Biochemist: The target is Sjogrens syndrome scleroderma autoantigen 1 from an unclassified Candidatus Bathyarchaeota archaeon, possibly just one domain of it. The binder is a 72-residue minibinder.
Target sequence: MSDDTASVKRMADLLKAGATMLFEHCPQCGSPLFKLNDEVRCLTCDKRVVIVKTGDEIPDVSKADLLSDLEIMVLSKLREVSNYVQEETDVTKLTALGSLLATWLDVLEKVRKINKKSTL
Starting design: SPKYLFGNKSEIALVARIVNALMNSRDAKETLELFLKDPEYREAVKRNKEFFREVAKVLGDEDLLELIDSLD

Computed backbone of the complex, before any changes:
Amino acid sequence: MSDDTASVKRMADLLKAGATMLFEHCPQCGSPLFKLNDEVRCLTCDKRVVIVKTGDEIPDVSKADLLSDLEIMVLSKLREVSNYVQEETDVTKLTALGSLLATWLDVLEKVRKINKKSTL
Amino acid sequence: SPKYLFGNKSEIALVARIVNALMNSRDAKETLELFLKDPEYREAVKRNKEFFREVAKVLGDEDLLELIDSLD
Repeated sequence: MSDDTASVKRMADLLKAGATMLFEHCPQCGSPLFKLNDEVRCLTCDKRVVIVKTGDEIPDVSKADLLSDLEIMVLSKLREVSNYVQEETDVTKLTALGSLLATWLDVLEKVRKINKKSTL
Repeated sequence: SPKYLFGNKSEIALVARIVNALMNSRDAKETLELFLKDPEYREAVKRNKEFFREVAKVLGDEDLLELIDSLD
């Protein structure tokens, strides 16, 4: 709301790139959702909306997770480190990887705490 | 222990140290300036500008964002 110019620009850029406005609305703020390249976003919250599908269940946007771009990037780093752990057998390297994983988990926890504050 | 561990020299470890320090600091801009004195950290930040821009946005720190954007 307070940054209408940036929101209009983001919407215009998405529509030019071929985004589709969905009938579904953001479970956090109620704004229409936009889909581009299999990603669903709320432009008001400036977050990706992740909907979990299991089996034949119809997706329920009201239970979707909202993830900031930073949170997505941190989760990607965690997956990368986890893959290194799976492939590593050297105890010294595994100890270093464990410390690295713990550091990224601390970062994720802090990002999530900040994002919770911004959802009020 | 080996002189250099996988975590100490890899880009993902360099980035982890910087972001962890920024998120725990009282002055994130001053903290980043200290890291930037080391060429390895400076290059890691430059290669990962988009990530550090997102960190600055989450922290709500305009001075940090300006510092990151100023890196060539």
How does the starting design sit?

Structural biologist: In the model, binder helices 1, 2 and 4 lie against a helical surface of the target. Helix 2 runs along the target's Trp104, with Ile12 also reaching Lys77, Glu80 and Val81, and Met23 reaching Lys110 and Val111. From helix 4, Phe51 covers the target's Leu70, Met73 and Trp104. From helix 1, Leu5 and Phe6 touch the target's Ala96 and Leu97. The poses are computed, and so is every verdict: each sums up how a structure prediction model sees the interface, and none comes from a lab.

Biochemist: Take A16V with E50A. Binder Ala16 rests on the target's Trp104, and binder Glu50 touches the target's Met73.

Structural biologist: Computed binding goes down sharply, and the starting design remains the working design. The model no longer places the binder with confidence, so neither new contact can be read. Valine is bulkier than alanine, and crowding at Trp104 is a possible reason, but the paired mutations can't be separated.

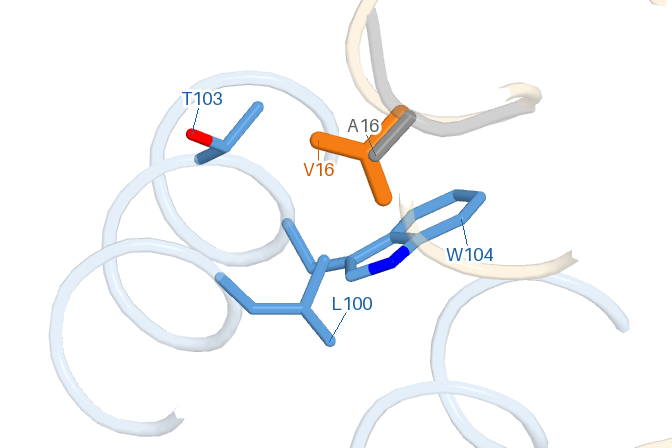
Close-up of A16V laid onto the earlier design's pose, with the old side chain gray, the new one orange and the target's Leu100, Thr103 and Trp104 blue. In every panel, a dashed line is a polar contact in that particular model; the text goes by what most predictions agree on, which may be fewer bonds.

Biochemist: Next, P2I and N24H. Binder Pro2 has no steady contact with the target, while binder Asn24 hydrogen-bonds to the target's Lys110.

Structural biologist: This design falls far behind in the prediction, and the working design is unchanged. Again there is no trustworthy placement. Histidine can carry positive charge, which would sit poorly near Lys110; that may contribute, though P2I could matter too.

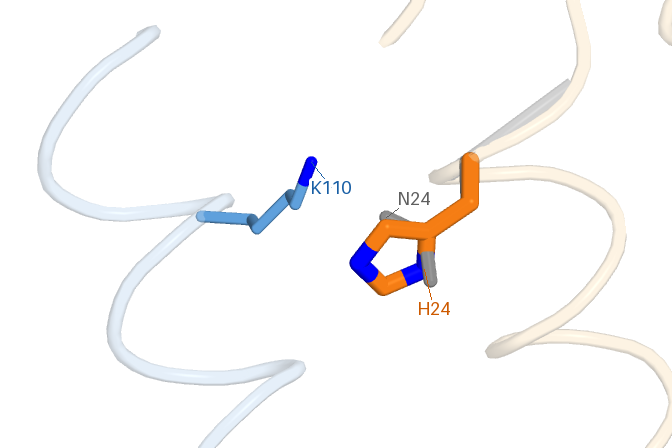
Close-up of N24H laid onto the earlier design's pose, with the target's Lys110.

Biochemist: What about F6H and E54A? Binder Phe6 lies on the target's Leu97. Binder Glu54 packs against the target's Asp69, Leu70 and Met73, although it shares Asp69's negative charge.

Structural biologist: The modelled interface deteriorates badly, so the working design stays put. Its position on the target becomes uncertain. Histidine is more polar than phenylalanine and alanine is much smaller than glutamate, so both changes plausibly cost packing. Easing the charge clash does not rescue the pair.

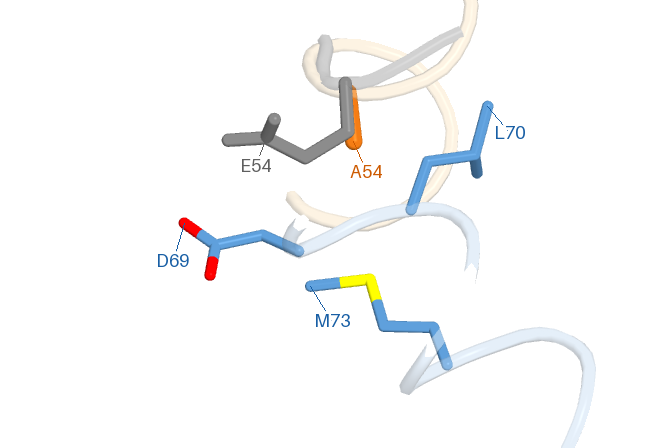
Close-up of E54A laid onto the earlier design's pose, with the target's Asp69, Leu70 and Met73.

Biochemist: Now E11A and I12S. Binder Glu11 makes no steady target contact; binder Ile12 packs on the target's Lys77, Glu80, Val81 and Trp104.

Structural biologist: Predicted affinity is essentially unchanged, and the mutations are not carried forward. The pose, however, is different: Ser12 now packs on and hydrogen-bonds to the target's His25, having left its old neighbours. Small, polar serine presumably suits the original greasy patch poorly. The contacts don't show why the new pose ranks level with the old.

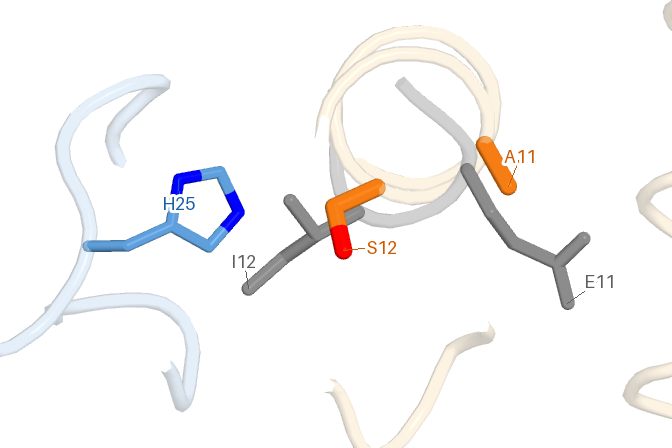
Close-up of I12S and E11A, with the old binder laid onto the new pose and the target's His25.

Biochemist: Same position, different residue: I12L, with L22I. Binder Leu22 has no steady contact with the target.

Structural biologist: It comes out ahead in the prediction and becomes the working design. Leu12 keeps the target's Lys77, Glu80 and Trp104, and trades Val81 for Tyr84. Binder Glu50 loses Met73, evidently without net harm. Leucine's different branching may fit this patch better, but L22I could also contribute.

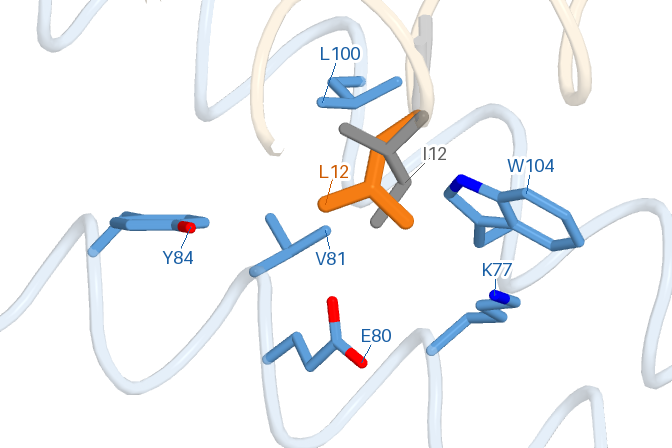
Close-up of I12L, with the target's Lys77, Glu80, Val81, Tyr84, Leu100 and Trp104.

Biochemist: Then V19T and L34F. Binder Val19 packs on the target's Trp104 and Val107; binder Leu34, on helix 3, has no steady target contact.

Structural biologist: The modelled interface improves, and both mutations are kept. Thr19 holds Val107 but gives up Trp104, while binder Leu5 gains the target's Ala96. Phe34 still makes no steady contact. Those changes don't clearly account for the gain; they show only that threonine is tolerated at 19.

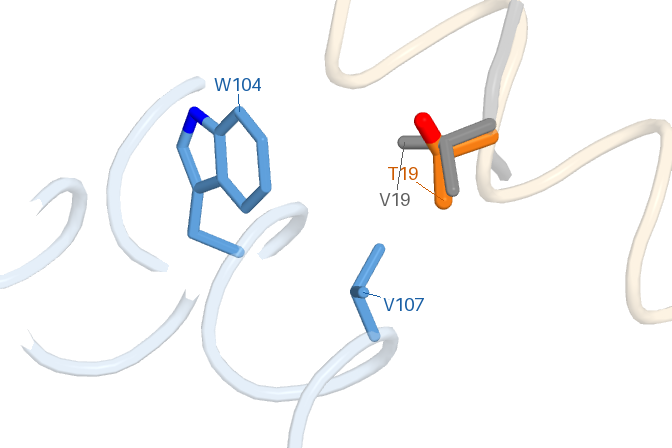
Close-up of V19T, with the target's Trp104 and Val107.

Biochemist: Consider F51Y and V58I. Binder Phe51 now covers the target's Leu70, Met73, Val74 and Trp104, and binder Val58 sits on the target's Leu70 and Ile114.

Structural biologist: The pair is expected to reduce affinity greatly, so the working design holds. The model loses its confident pose. Tyrosine adds a polar hydroxyl to a ring in largely greasy surroundings, and isoleucine adds bulk at 58. Either could be the trouble.

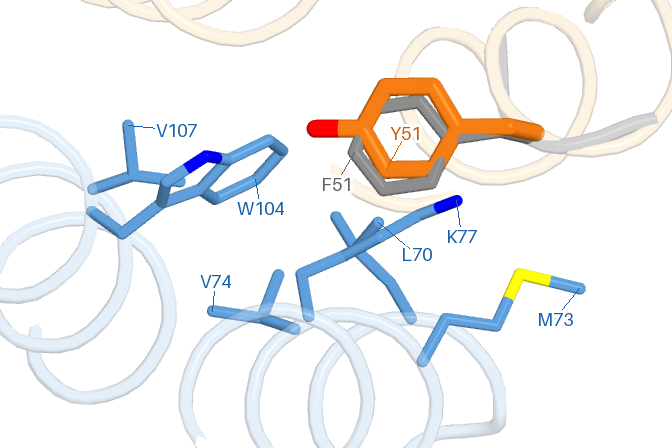
Close-up of F51Y laid onto the earlier design's pose, with the target's Leu70, Met73, Val74, Lys77, Trp104 and Val107.

Biochemist: V58I returns, this time with A13K. Binder Ala13 only grazes the target's Leu100.

Structural biologist: Far behind again in the prediction, with no reliable pose, and nothing is carried forward. V58I is common to both failures, which makes it suspect, but it has never been tried alone. Lysine would also bring a charge close to a nonpolar leucine.

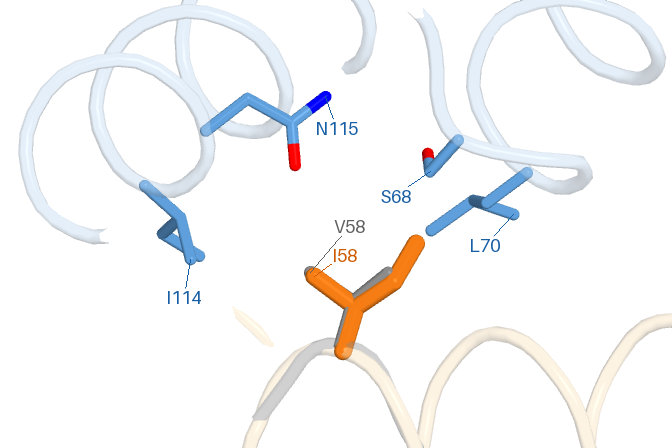
Close-up of V58I laid onto the earlier design's pose, with the target's Ser68, Leu70, Ile114 and Asn115.

Biochemist: And A13F with N20H? Binder Asn20 packs on the target's Thr103.

Structural biologist: Computed binding goes up, and this becomes the working design. Phe13 reaches the target's Ala96, Leu97 and Leu100, while His20 keeps Thr103 and adds Asp106 and Val107. Binder Phe6 now touches Lys93, Ala96 and Leu97. In exchange, Tyr4 loses Thr92, and Leu5 loses Ala96 and Leu97 but holds Thr92. Two larger side chains probably cover more surface, though their shares can't be split.

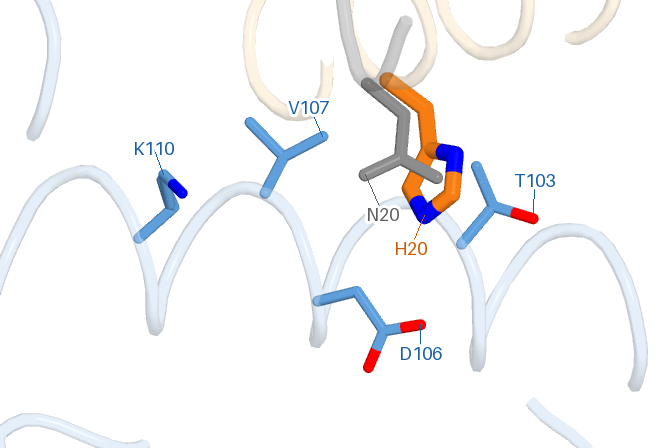
Close-up of N20H, with the target's Thr103, Asp106, Val107 and Lys110.

Biochemist: Try L5S and A16L. Binder Leu5 packs on the target's Thr92, and Ala16 is still against Trp104.

Structural biologist: The modelled interface deteriorates severely, and the working design stands. No confident placement survives. Serine gives up greasy surface at 5, and leucine, like valine earlier, is larger than the alanine at 16. Limited room there fits both results, but each came with a partner.

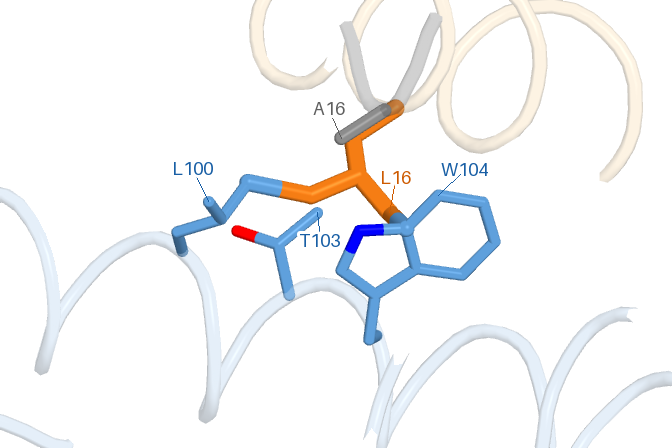
Close-up of A16L, with the target's Leu100, Thr103 and Trp104.

Biochemist: F51W with E54L enlarges one ring and removes the charge facing the target's Asp69.

Structural biologist: It comes out behind in the prediction, plainly but not drastically, and is dropped. Trp51 keeps the target's Leu70, Met73, Lys77 and Trp104 but loses Val74. Leu54 keeps Asp69 and Leu70, swapping Met73 for Leu66. Binder Leu12 gains Val81, Leu100 and Trp104, whereas Val55 loses Leu70. This tally doesn't explain the drop.

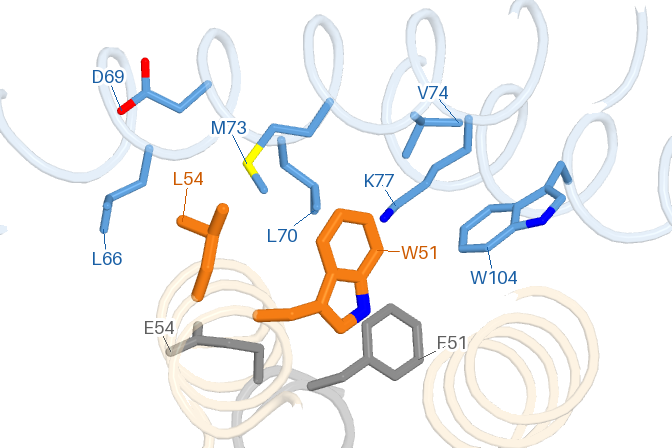
Close-up of F51W and E54L, with the target's Leu66, Asp69, Leu70, Met73, Val74, Lys77 and Trp104.

Biochemist: How about H20N, restoring the earlier asparagine, with F51L?

Structural biologist: Predicted affinity drops steeply, and the working design is retained. Leu51 keeps only the target's Met73, losing Leu70, Val74, Lys77 and Trp104. Asn20 loses Asp106 but keeps Thr103 and Val107, and binder Ala16 gains Thr103. Leucine lacks phenylalanine's broad aromatic ring, a likely reason for the lost coverage, though H20N may add to the damage.

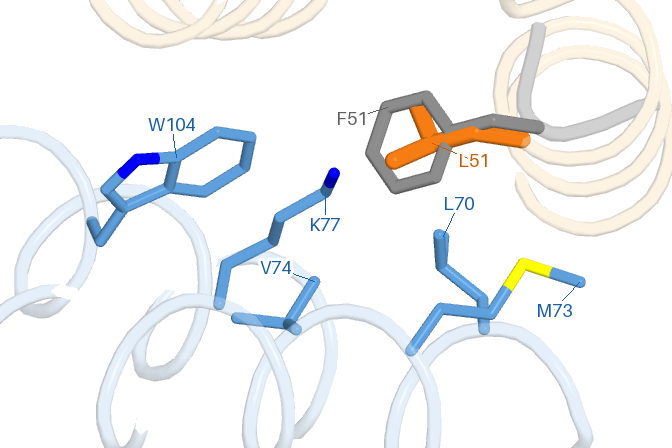
Close-up of F51L, with the target's Leu70, Met73, Val74, Lys77 and Trp104.

Biochemist: Now K9E and F13Q. Binder Lys9 packs on the target's Tyr84.

Structural biologist: The prediction calls it about level, so the working design is not replaced. Glu9 still packs on Tyr84 but sits near the target's Glu88, a like charge. Gln13 keeps only Leu100, and Phe6 loses Lys93, Ala96 and Leu97. Meanwhile Tyr4 regains Thr92, and Leu5 regains Ala96 and Leu97. Those returning contacts may offset the losses.

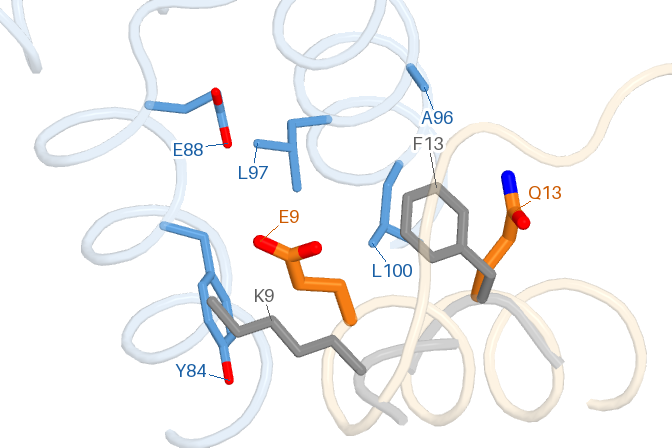
Close-up of K9E and F13Q, with the target's Tyr84, Glu88, Ala96, Leu97 and Leu100.

Biochemist: F6I and L59H? Binder Leu59 only brushes the target's Ile114.

Structural biologist: This pair is expected to weaken binding heavily, and it goes no further. The pose shifts, and neither Ile6 nor His59 makes a steady target contact. Isoleucine is greasy but not aromatic, so losing the ring may matter at 6; L59H clouds that reading.

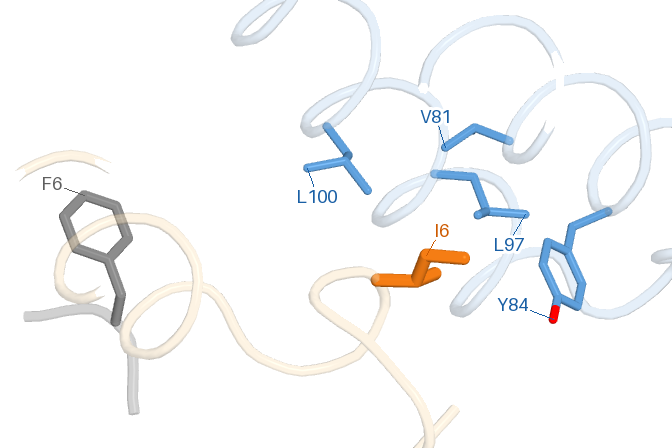
Close-up of F6I, with the old binder laid onto the new pose and the target's Val81, Tyr84, Leu97 and Leu100.

Biochemist: F13Q again, now with L12A. Binder Leu12 packs on the target's Lys77, Glu80 and Tyr84.

Structural biologist: Computed binding falls far, with no confident pose, and the working design remains. Since F13Q held level alongside K9E, L12A is the likelier culprit: alanine is too small to fill leucine's space. That is still an inference, as the two arrive together.

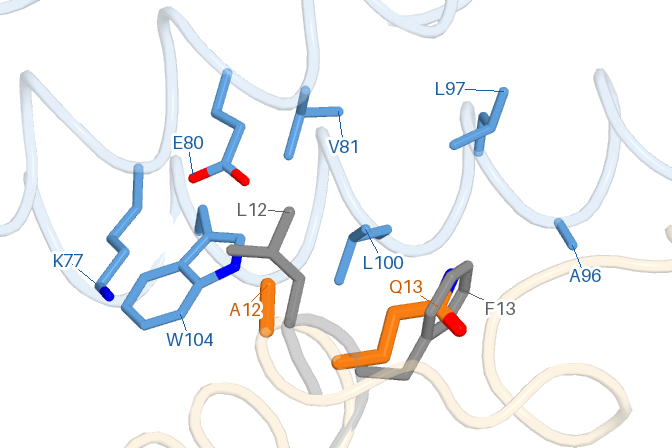
Close-up of L12A and F13Q laid onto the earlier design's pose, with the target's Lys77, Glu80, Val81, Ala96, Leu97, Leu100 and Trp104.

Biochemist: And L5I with L12T?

Structural biologist: It lands far behind in the prediction and is not adopted. The pose shifts: Ile5 moves from the target's Thr92 to Tyr84, Thr12 merely grazes Leu100, and binder Lys9 loses Tyr84. Threonine is smaller and more polar than leucine, which probably weakens the hold at 12, but L5I may share the blame.

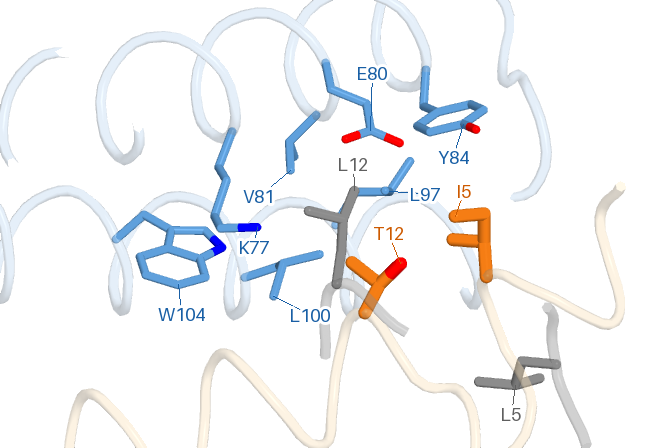
Close-up of L12T and L5I, with the target's Lys77, Glu80, Val81, Tyr84, Leu97, Leu100 and Trp104.

Biochemist: Which design leads overall, and what does this target want from a binder?

Structural biologist: The leader is the design with A13F and N20H, which also carries I12L, L22I, V19T and L34F. It is predicted to be far better than the start.
Final design: SPKYLFGNKSELFLVARITHAIMNSRDAKETLEFFLKDPEYREAVKRNKEFFREVAKVLGDEDLLELIDSLD

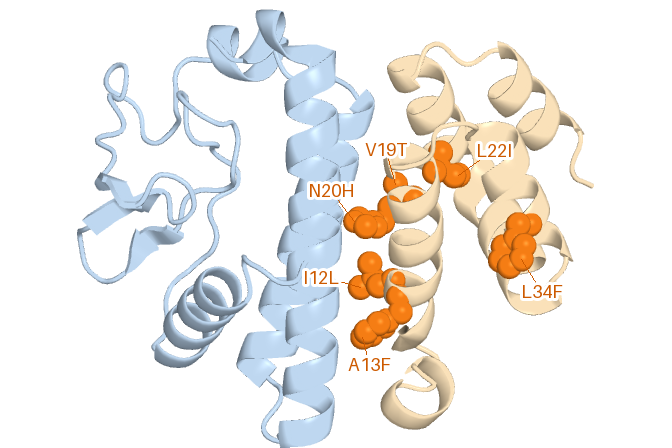
The whole final complex, with the target pale blue, the binder pale orange and the side chains that differ from the start shown as orange spheres.

Structural biologist: The predictions favor a greasy, well-filled face. At binder position 51, phenylalanine spans the target's Leu70, Met73, Val74, Lys77 and Trp104; tyrosine, tryptophan and leucine all come out behind, always with a partner mutation. Position 12 favors leucine against Lys77, Glu80 and Tyr84, and small or polar replacements either lose ground or move the pose. Phenylalanine at 6 and leucine at 5 look worth keeping near Thr92, Lys93, Ala96 and Leu97. Position 13 can use phenylalanine, though glutamine once held level.

Beside Trp104, keep position 16 small: valine and leucine both sit in failed pairs. Keep valine at 58, by Leu70 and Ile114, since isoleucine fails in two pairings. Histidine at 20 adds reach to Asp106 and Val107, and threonine is acceptable at 19. Avoid assuming that the like charge between binder Glu54 and the target's Asp69 must go, because neither alanine nor leucine there came with a gain. Nearly all of this rests on paired mutations, so single changes would be the fairest next test.